Residue replacements in a minibinder against a PTS EIIA domain

The starting design is an 84-residue minibinder that lays three helices against its target, a PTS EIIA type-1 domain-containing protein from Bacillales. All structures and changes in binding described here are computed, and none has been measured.

Target sequence: MFKKWFKKENKKQLDIYAPLSGKVFPLEEVPDPVFGQKMMGEGLAILPYDGQVFSPVDGEIVQVIKSKHAIGIRAHDGTEILIHVGLETVELKGEGFNVHIENGDTVKTGELIMTFDLEFIKQHAKDIITPIVITSSLNDTNKEYVVTDATEVKAADSILLTVKGQ

Starting design: MSEAARRALENYRANPARFVSYLLNFRPILQGLGERAKARLLKIVDLLERVLPDQPEAVAEMRELVERRDLDGFFELVARSKPQ

Modelled complex:
């Protein structure tokens, strides 16, 4: 029981849990020239089954985008994660999104951080496929990013990606 | 580049103003990364070069702004380079 928290602190490994439930796709299959070429970092995409978004890590909210479609989170090891709901969803100007947290908030893995109206986003967005990217991977050549080979994930339960220190 | 990303880029080449607007919406995220974003911003300049083939001087200046880490100048120039 007590040995589990030592494992997180001392192993230079961060497990990133799925923030949404859905089907998993490689970023290369995302129909977007920025995310699909990993220009925002390593990661995966989730095609969501519902509109509930949970924190993938213990950490701090570093950015809630004004149009409410994207959230940036920093884990305690310095790993930075962007959850970007759908594609071109900035154009919805916050309609369909309900954000439960603010910049600077501390969050725990599995905490609900945002909800969105899945049917509204499906009708009005380019795509509901949701990139989950490690933006800190843009600068860090010493880390290994091990993605799940699962084809489906359950929010706050499935490990989506593991960051390993070298 | 994947086939999906290539098709998306071709759609933007037919509507470059839309691509410029799309990139500007990443500004808060990219500025939050600070100096870590440089290599990716250079790749974004490569995309802008392909989408704005009639503005090679603006694209060259965008690249220089990214190289010297002037992100405010970069995003301001991207905005001014938006086709009508």
């Amino acid at each position: 029981m007590f040995k589990k928290w030592f494992k997180k602190e001392n192993k230079k490994q961060l497990d990133i849990y799925a923030p949404l439930s859905g089907k998993v796709f490689p970023l290369e299959e995302v129909p977007d020239p920025v995310f699909g070429q990993k220009m925002m970092g390593e990661g995966l995409a989730i095609l969501p089954y519902d509109g509930q978004v949970f924190s993938p890590v213990d950490g701090e909210i570093v950015q809630v985008i004004k149009s409410k479609h994207a959230i940036g989170i920093r884990a305690h090891d310095g790993t930075e994660i962007l959850i970007h709901v759908g594609l071109e969803t900035v154009e919805l100007k916050g309609e369909g999104f309900n954000v439960h947290i603010e910049n600077g908030d501390t969050v725990k893995t599995g905490e609900l951080i945002m909800t969105f109206d899945l049917e509204f986003i499906k009708q009005h967005a380019k795509d509901i496929i949701t990139p989950i990217v490690i933006t800190s991977s843009l600068n860090d050549t010493n880390k290994e990013y091990v993605v799940t080979d699962a084809t489906e994930v359950k929010a706050a339960d499935s490990i989506l990606l593991t960051v390993k220190g070298q | 580049m994947s086939e999906a990303a290539r098709r998306a880029l071709e759609n933007y080449r037919a509507n470059p103003a839309r691509f410029v607007s799309y990139l500007l919406n990443f500004r808060p995220i990219l500025q939050g990364l600070g100096e870590r974003a440089k290599a990716r911003l250079l790749k974004i300049v490569d995309l802008l070069e392909r989408v704005l083939p009639d503005q090679p001087e603006a694209v060259a200046e965008m690249r220089e702004l990214v190289e010297r880490r002037d992100l405010d100048g970069f995003f301001e120039l991207v905005a001014r380079s938006k086709p009508q």

Binder helix 1 runs along target residues P31 to P33. Helix 2 sets F26, I29 and L30 on a hydrophobic patch formed by the target's V34, F35, M40, I65 and L82, while its R18, Y22 and N25 make polar contacts with target E88, D32 and E91, respectively. Helix 3 covers target M39, L138 and N139.

1. A4E, in helix 1, is predicted to be tolerated, with no real change, so the starting design remains the running best. The glutamate keeps alanine's contact with target P31 and also reaches target E29, to no evident benefit.

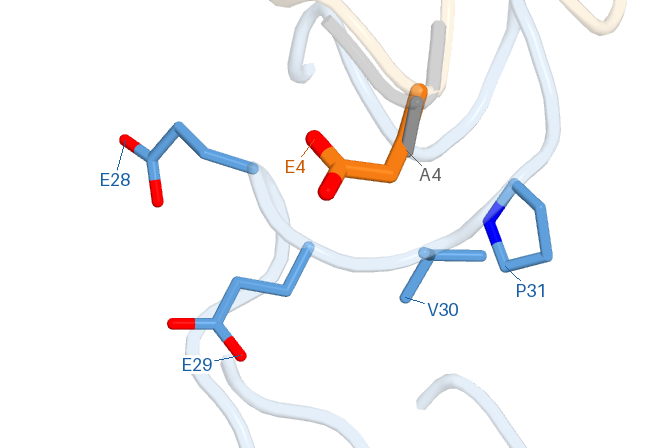
A4E beside target E29 and P31, with the old side chain in gray, the new one in orange and target residues in blue. These views use one predicted model apiece and draw its polar contacts as dashes; the text goes by what most predictions agree on, which may be fewer bonds.

2. With A5I, also in helix 1, predicted affinity is higher, and this mutant becomes the running best. Alanine only grazes the target, whereas isoleucine rests against target P33, G36 and Q37. The larger nonpolar side chain probably fills unused space, outweighing the packing that binder M1 and S2 lose.

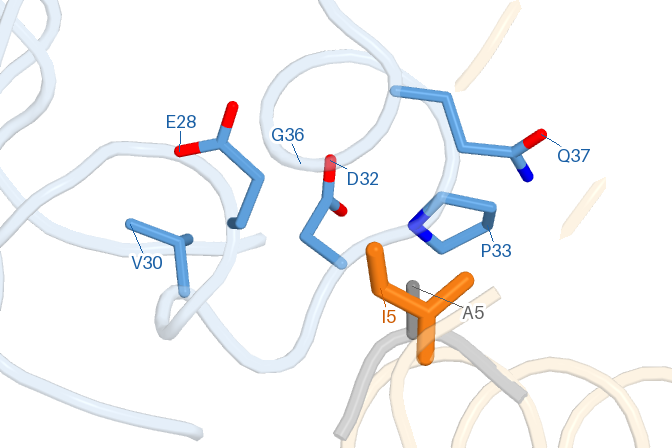
A5I with target P33, G36 and Q37.

3. F19W, in helix 2, scores below the running best and is dropped. Phenylalanine brushes target P33 and V34, and tryptophan brushes only P33. Binder Y12 gains a hydrogen bond to target K126, so the contacts offer no clear reason for the decline.

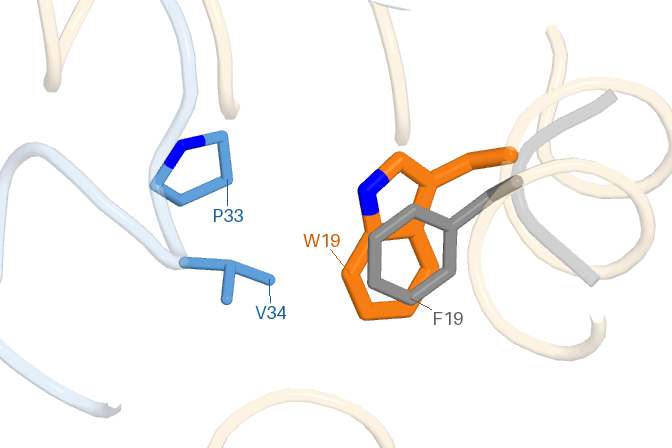
F19W near target P33 and V34.

4. S2H, in the N-terminal loop, scores about level with the running best and is not kept. Serine's hydrogen bond to the backbone of target E28 gives way to a glancing contact, with some packing shifts in helix 2. That bond appears dispensable.

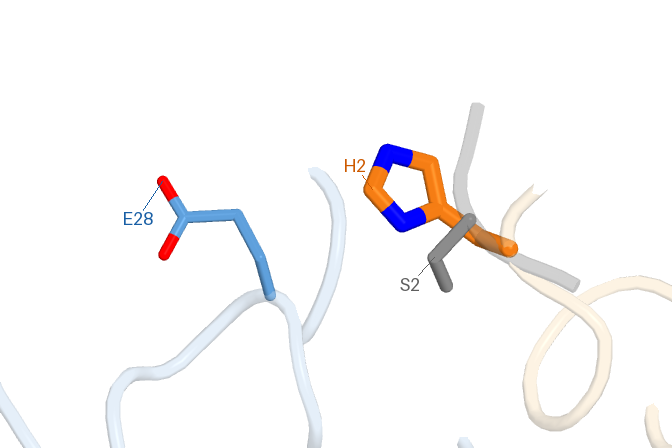
S2H next to target E28.

5. I5K, in helix 1, is predicted to bind far worse, and isoleucine stays. Lysine holds on to target Q37 but gives up P33 and G36, and binder L9 also comes off target P33. Taken with the alanine result, this suggests that the site rewards nonpolar bulk, which a flexible, charged side chain supplies poorly.

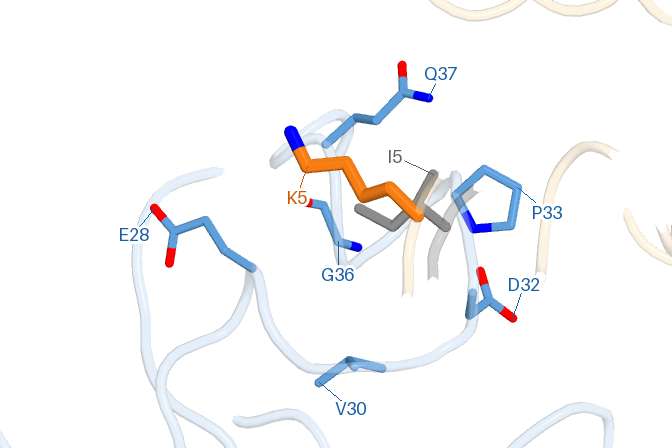
I5K among target P33, G36 and Q37.

6. N25L, in helix 2, is far inferior by the score and is discarded. Asparagine lies against target V90, but the mutant cannot be placed reliably on the target, so leucine's contacts are unknown. One possibility is that the polar amide is needed near target H84 and E91.

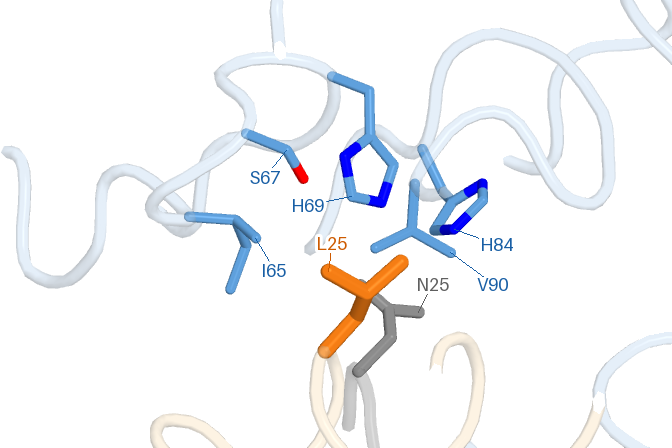
N25L laid onto the earlier design's pose, with target I65, H69, H84 and V90.

7. Predicted affinity is much lower for N25R than for the running best, which keeps its asparagine. Arginine preserves the contact with target V90 and adds a salt bridge to target E88, so the contacts alone do not explain the drop. Since both leucine and arginine fare badly, the position may need a side chain that is compact as well as polar.

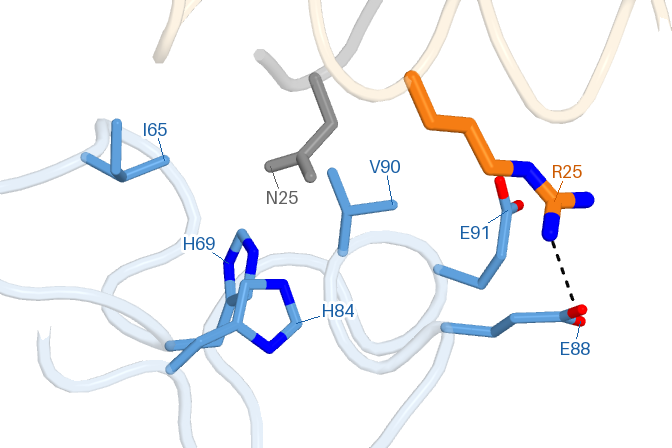
N25R with target E88, V90 and E91.

8. Y22F, in helix 2, is predicted to be damaging and is not carried forward. Removing the hydroxyl removes the hydrogen bond to target D32, and the ring trades target D32 and E88 for V34 and F35. Several other contacts rearrange, including a new hydrogen bond from binder Y12 to target D32, but they apparently do not compensate.

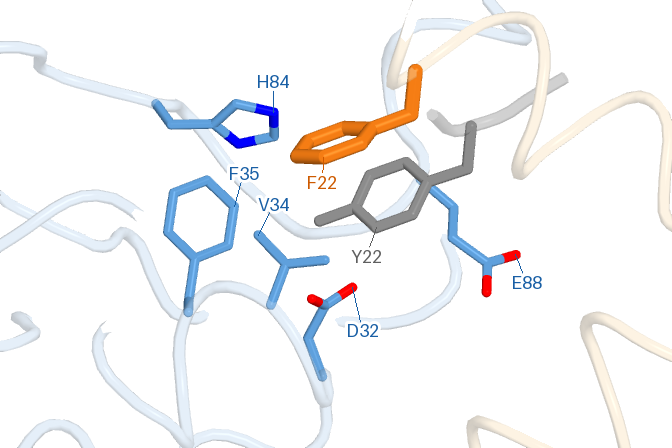
Y22F among target D32, V34, F35 and E88.

9. Y22L scores below the running best, leaving tyrosine in place. Leucine still touches target D32 and E88 and adds P33, but its side chain cannot form a hydrogen bond. Both replacements at this position lose the bond to target D32, which suggests that tyrosine suits this border between acidic and nonpolar surface by offering a hydroxyl along with its ring.

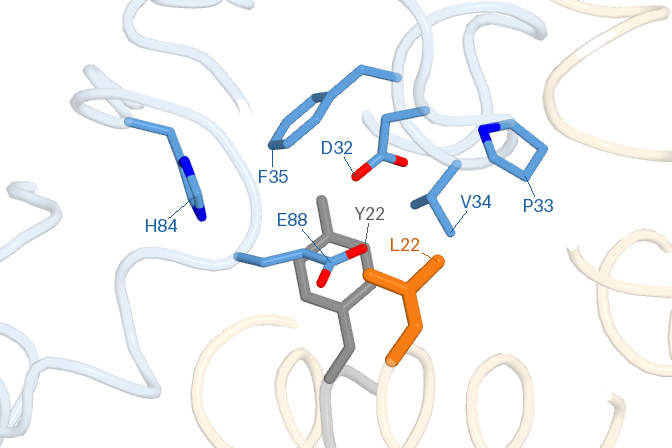
Y22L with target D32, P33 and E88.

10. F26A, in helix 2, is predicted to be severely damaging and is dropped. Phenylalanine sits against target V34, F35 and M40, while alanine makes no lasting contact. The likely cost is an uncovered hydrophobic patch at the center of the interface. Binder S2, A4 and I5 lose contacts too, although F19 and I44 each gain one.

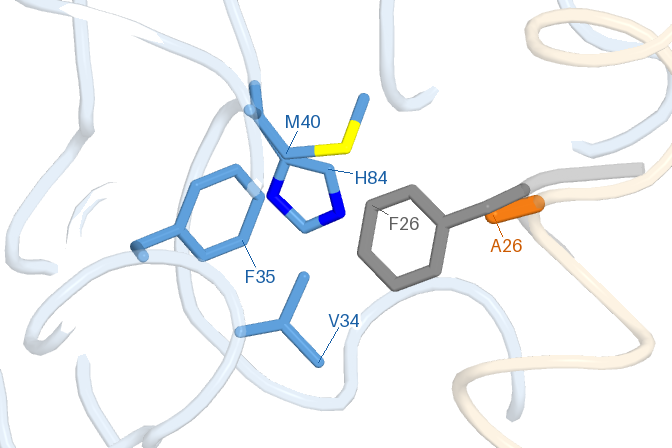
F26A facing target V34, F35 and M40.

11. S21T, in helix 2, is predicted to bind better, making A5I/S21T the running best. Serine and threonine both merely skim target E91, so direct contact does not account for the gain. Binder N25, one turn along, acquires a hydrogen bond to target H84, and threonine may act indirectly by adjusting how the helix sits.

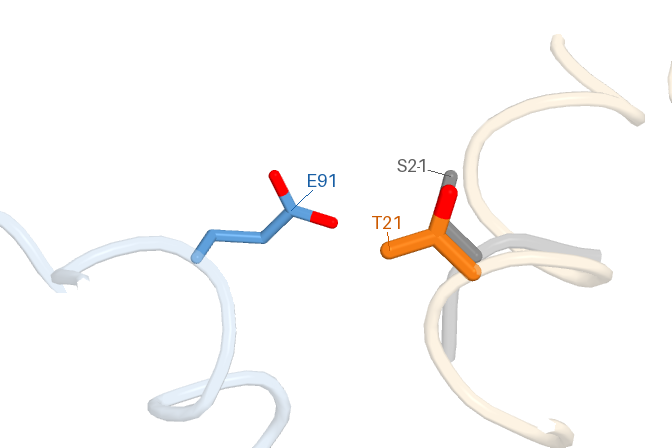
S21T near target E91.

12. R36T, in helix 3, leaves predicted affinity essentially unchanged, and arginine is retained. Both side chains lie against target N139. Threonine adds hydrogen bonds to that residue and to the backbone of target L138, which binder L33 now also touches. These additions bring no net advantage, and the position seems to accept quite different polar residues.

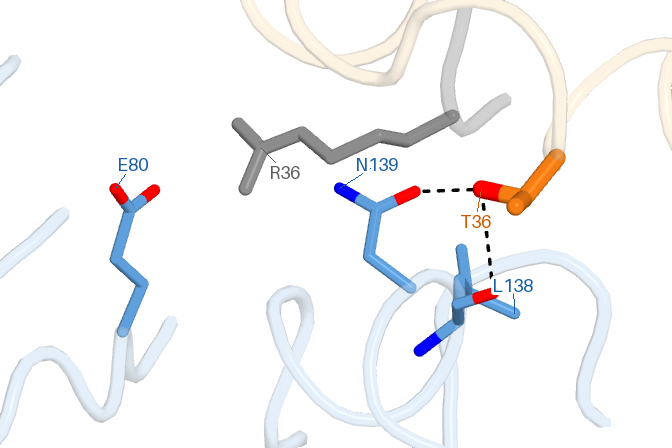
R36T with target E80, L138 and N139.

13. R40H, in helix 3, scores far above the running best, which becomes A5I/S21T/R40H. Arginine lies on target M39 and L138. Histidine keeps L138, exchanges M39 for M40 and forms a hydrogen bond to the backbone of target T135. Its compact ring plausibly fits between the nonpolar side chains while satisfying a backbone polar group. Elsewhere, binder R18 gains a salt bridge to target E91, and binder A8 and Y22 reach target P33. Binder Y12 loses packing against target E88, and binder N25 loses its hydrogen bonds to target H69 and H84, so those bonds do not look essential.

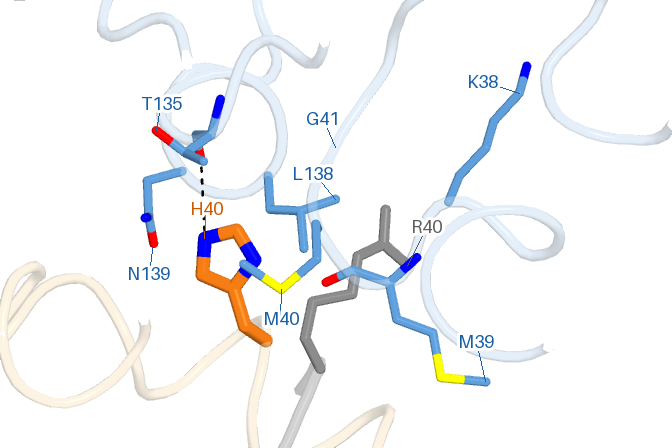
R40H among target M39, M40, T135 and L138.

14. H40I has lower predicted affinity, so histidine stays. Isoleucine touches the same target residues, M40 and L138, but lacks the hydrogen bond to the backbone of target T135. Binder F26 and L30 also lose contact with target M40. Binder R36 picks up a bond to the T135 backbone without restoring the score, which suggests that histidine's shape and its own hydrogen bond may both matter.

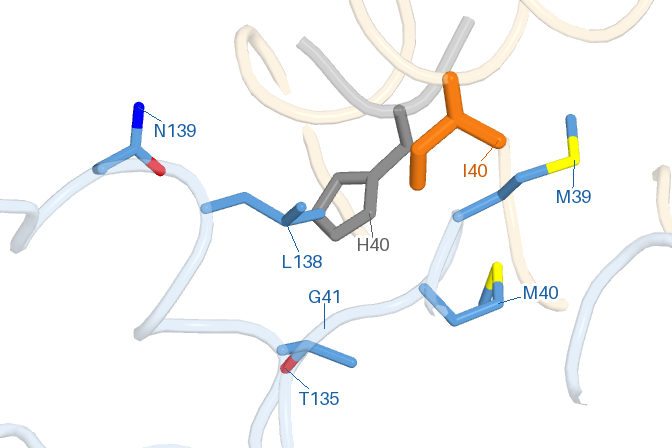
H40I with target M40, T135 and L138.

15. A8V, in helix 1, is predicted to be neutral and is not adopted. Valine keeps alanine's contact with target P33 and extends to target P31. There seems to be room here for a slightly larger side chain, but little reward for filling it.

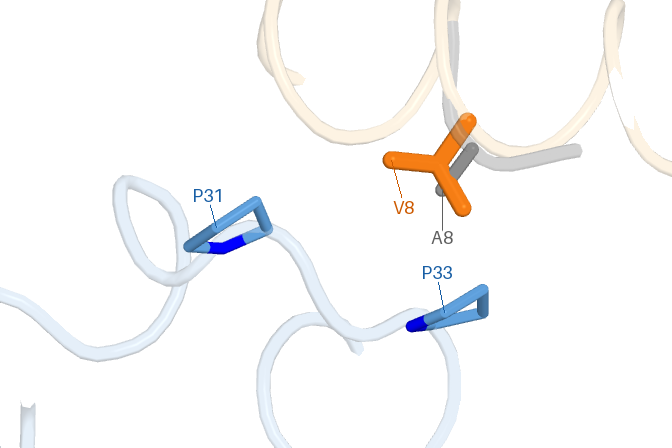
A8V beside target P31 and P33.

16. L9Y, in helix 1, is inferior to the running best by the score, and leucine is kept. Leucine rests on target P33, which tyrosine hardly reaches, perhaps because the long, rigid ring fits the space poorly. Binder R18 also loses its salt bridge to target E91, and new contacts from binder A4, A8 and Y12 do not make up the difference.

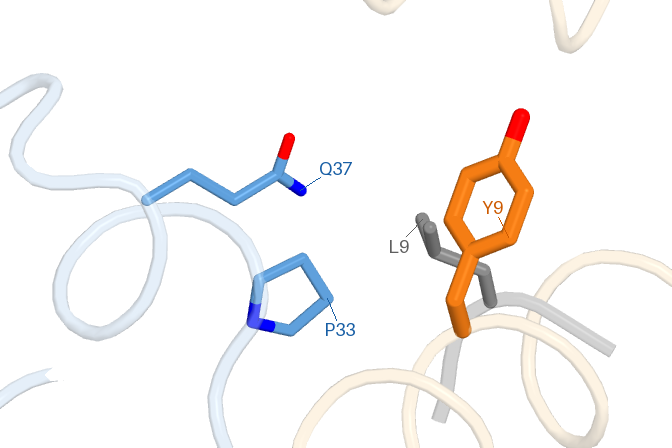
L9Y near target P33 and Q37.

The best design overall is A5I/S21T/R40H. It is predicted to bind far better than the starting design, and its interface is modelled with confidence.

Final design: MSEAIRRALENYRANPARFVTYLLNFRPILQGLGERAKAHLLKIVDLLERVLPDQPEAVAEMRELVERRDLDGFFELVARSKPQ

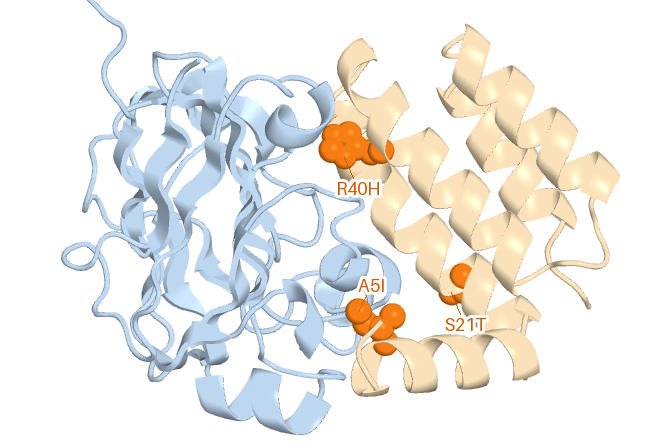
The final complex, with the target in pale blue, the binder in pale orange and the side chains that differ from the start as orange spheres.

Against this target, the predictions favor a hydrophobic center bordered by well-placed polar groups. At the center, binder position 26 wants a large nonpolar side chain such as phenylalanine over target V34, F35 and M40. Helix 1 does best with aliphatic residues along the target stretch from E28 to Q37, namely isoleucine at 5 and leucine at 9. At the border, the favored binder residues are tyrosine at 22 to bond with target D32, a compact polar asparagine at 25, and histidine at 40 to fit against target M40 and L138 while bonding to the T135 backbone. Threonine is preferred to serine at 21, for reasons that remain uncertain. Binder I29 and L30 extend the hydrophobic center, and binder R18 pairs with target E88 and E91, though no replacement tests these three.

The predictions most strongly disfavor alanine at binder position 26, lysine at 5, and leucine or arginine at 25. They also argue against removing the hydrogen-bonding group at 22 or 40, and against bulkier aromatics at 9 or 19. Positions 2, 4, 8 and 36 each tolerate the one replacement tried, and an added contact, even a salt bridge, does not by itself mean higher predicted affinity.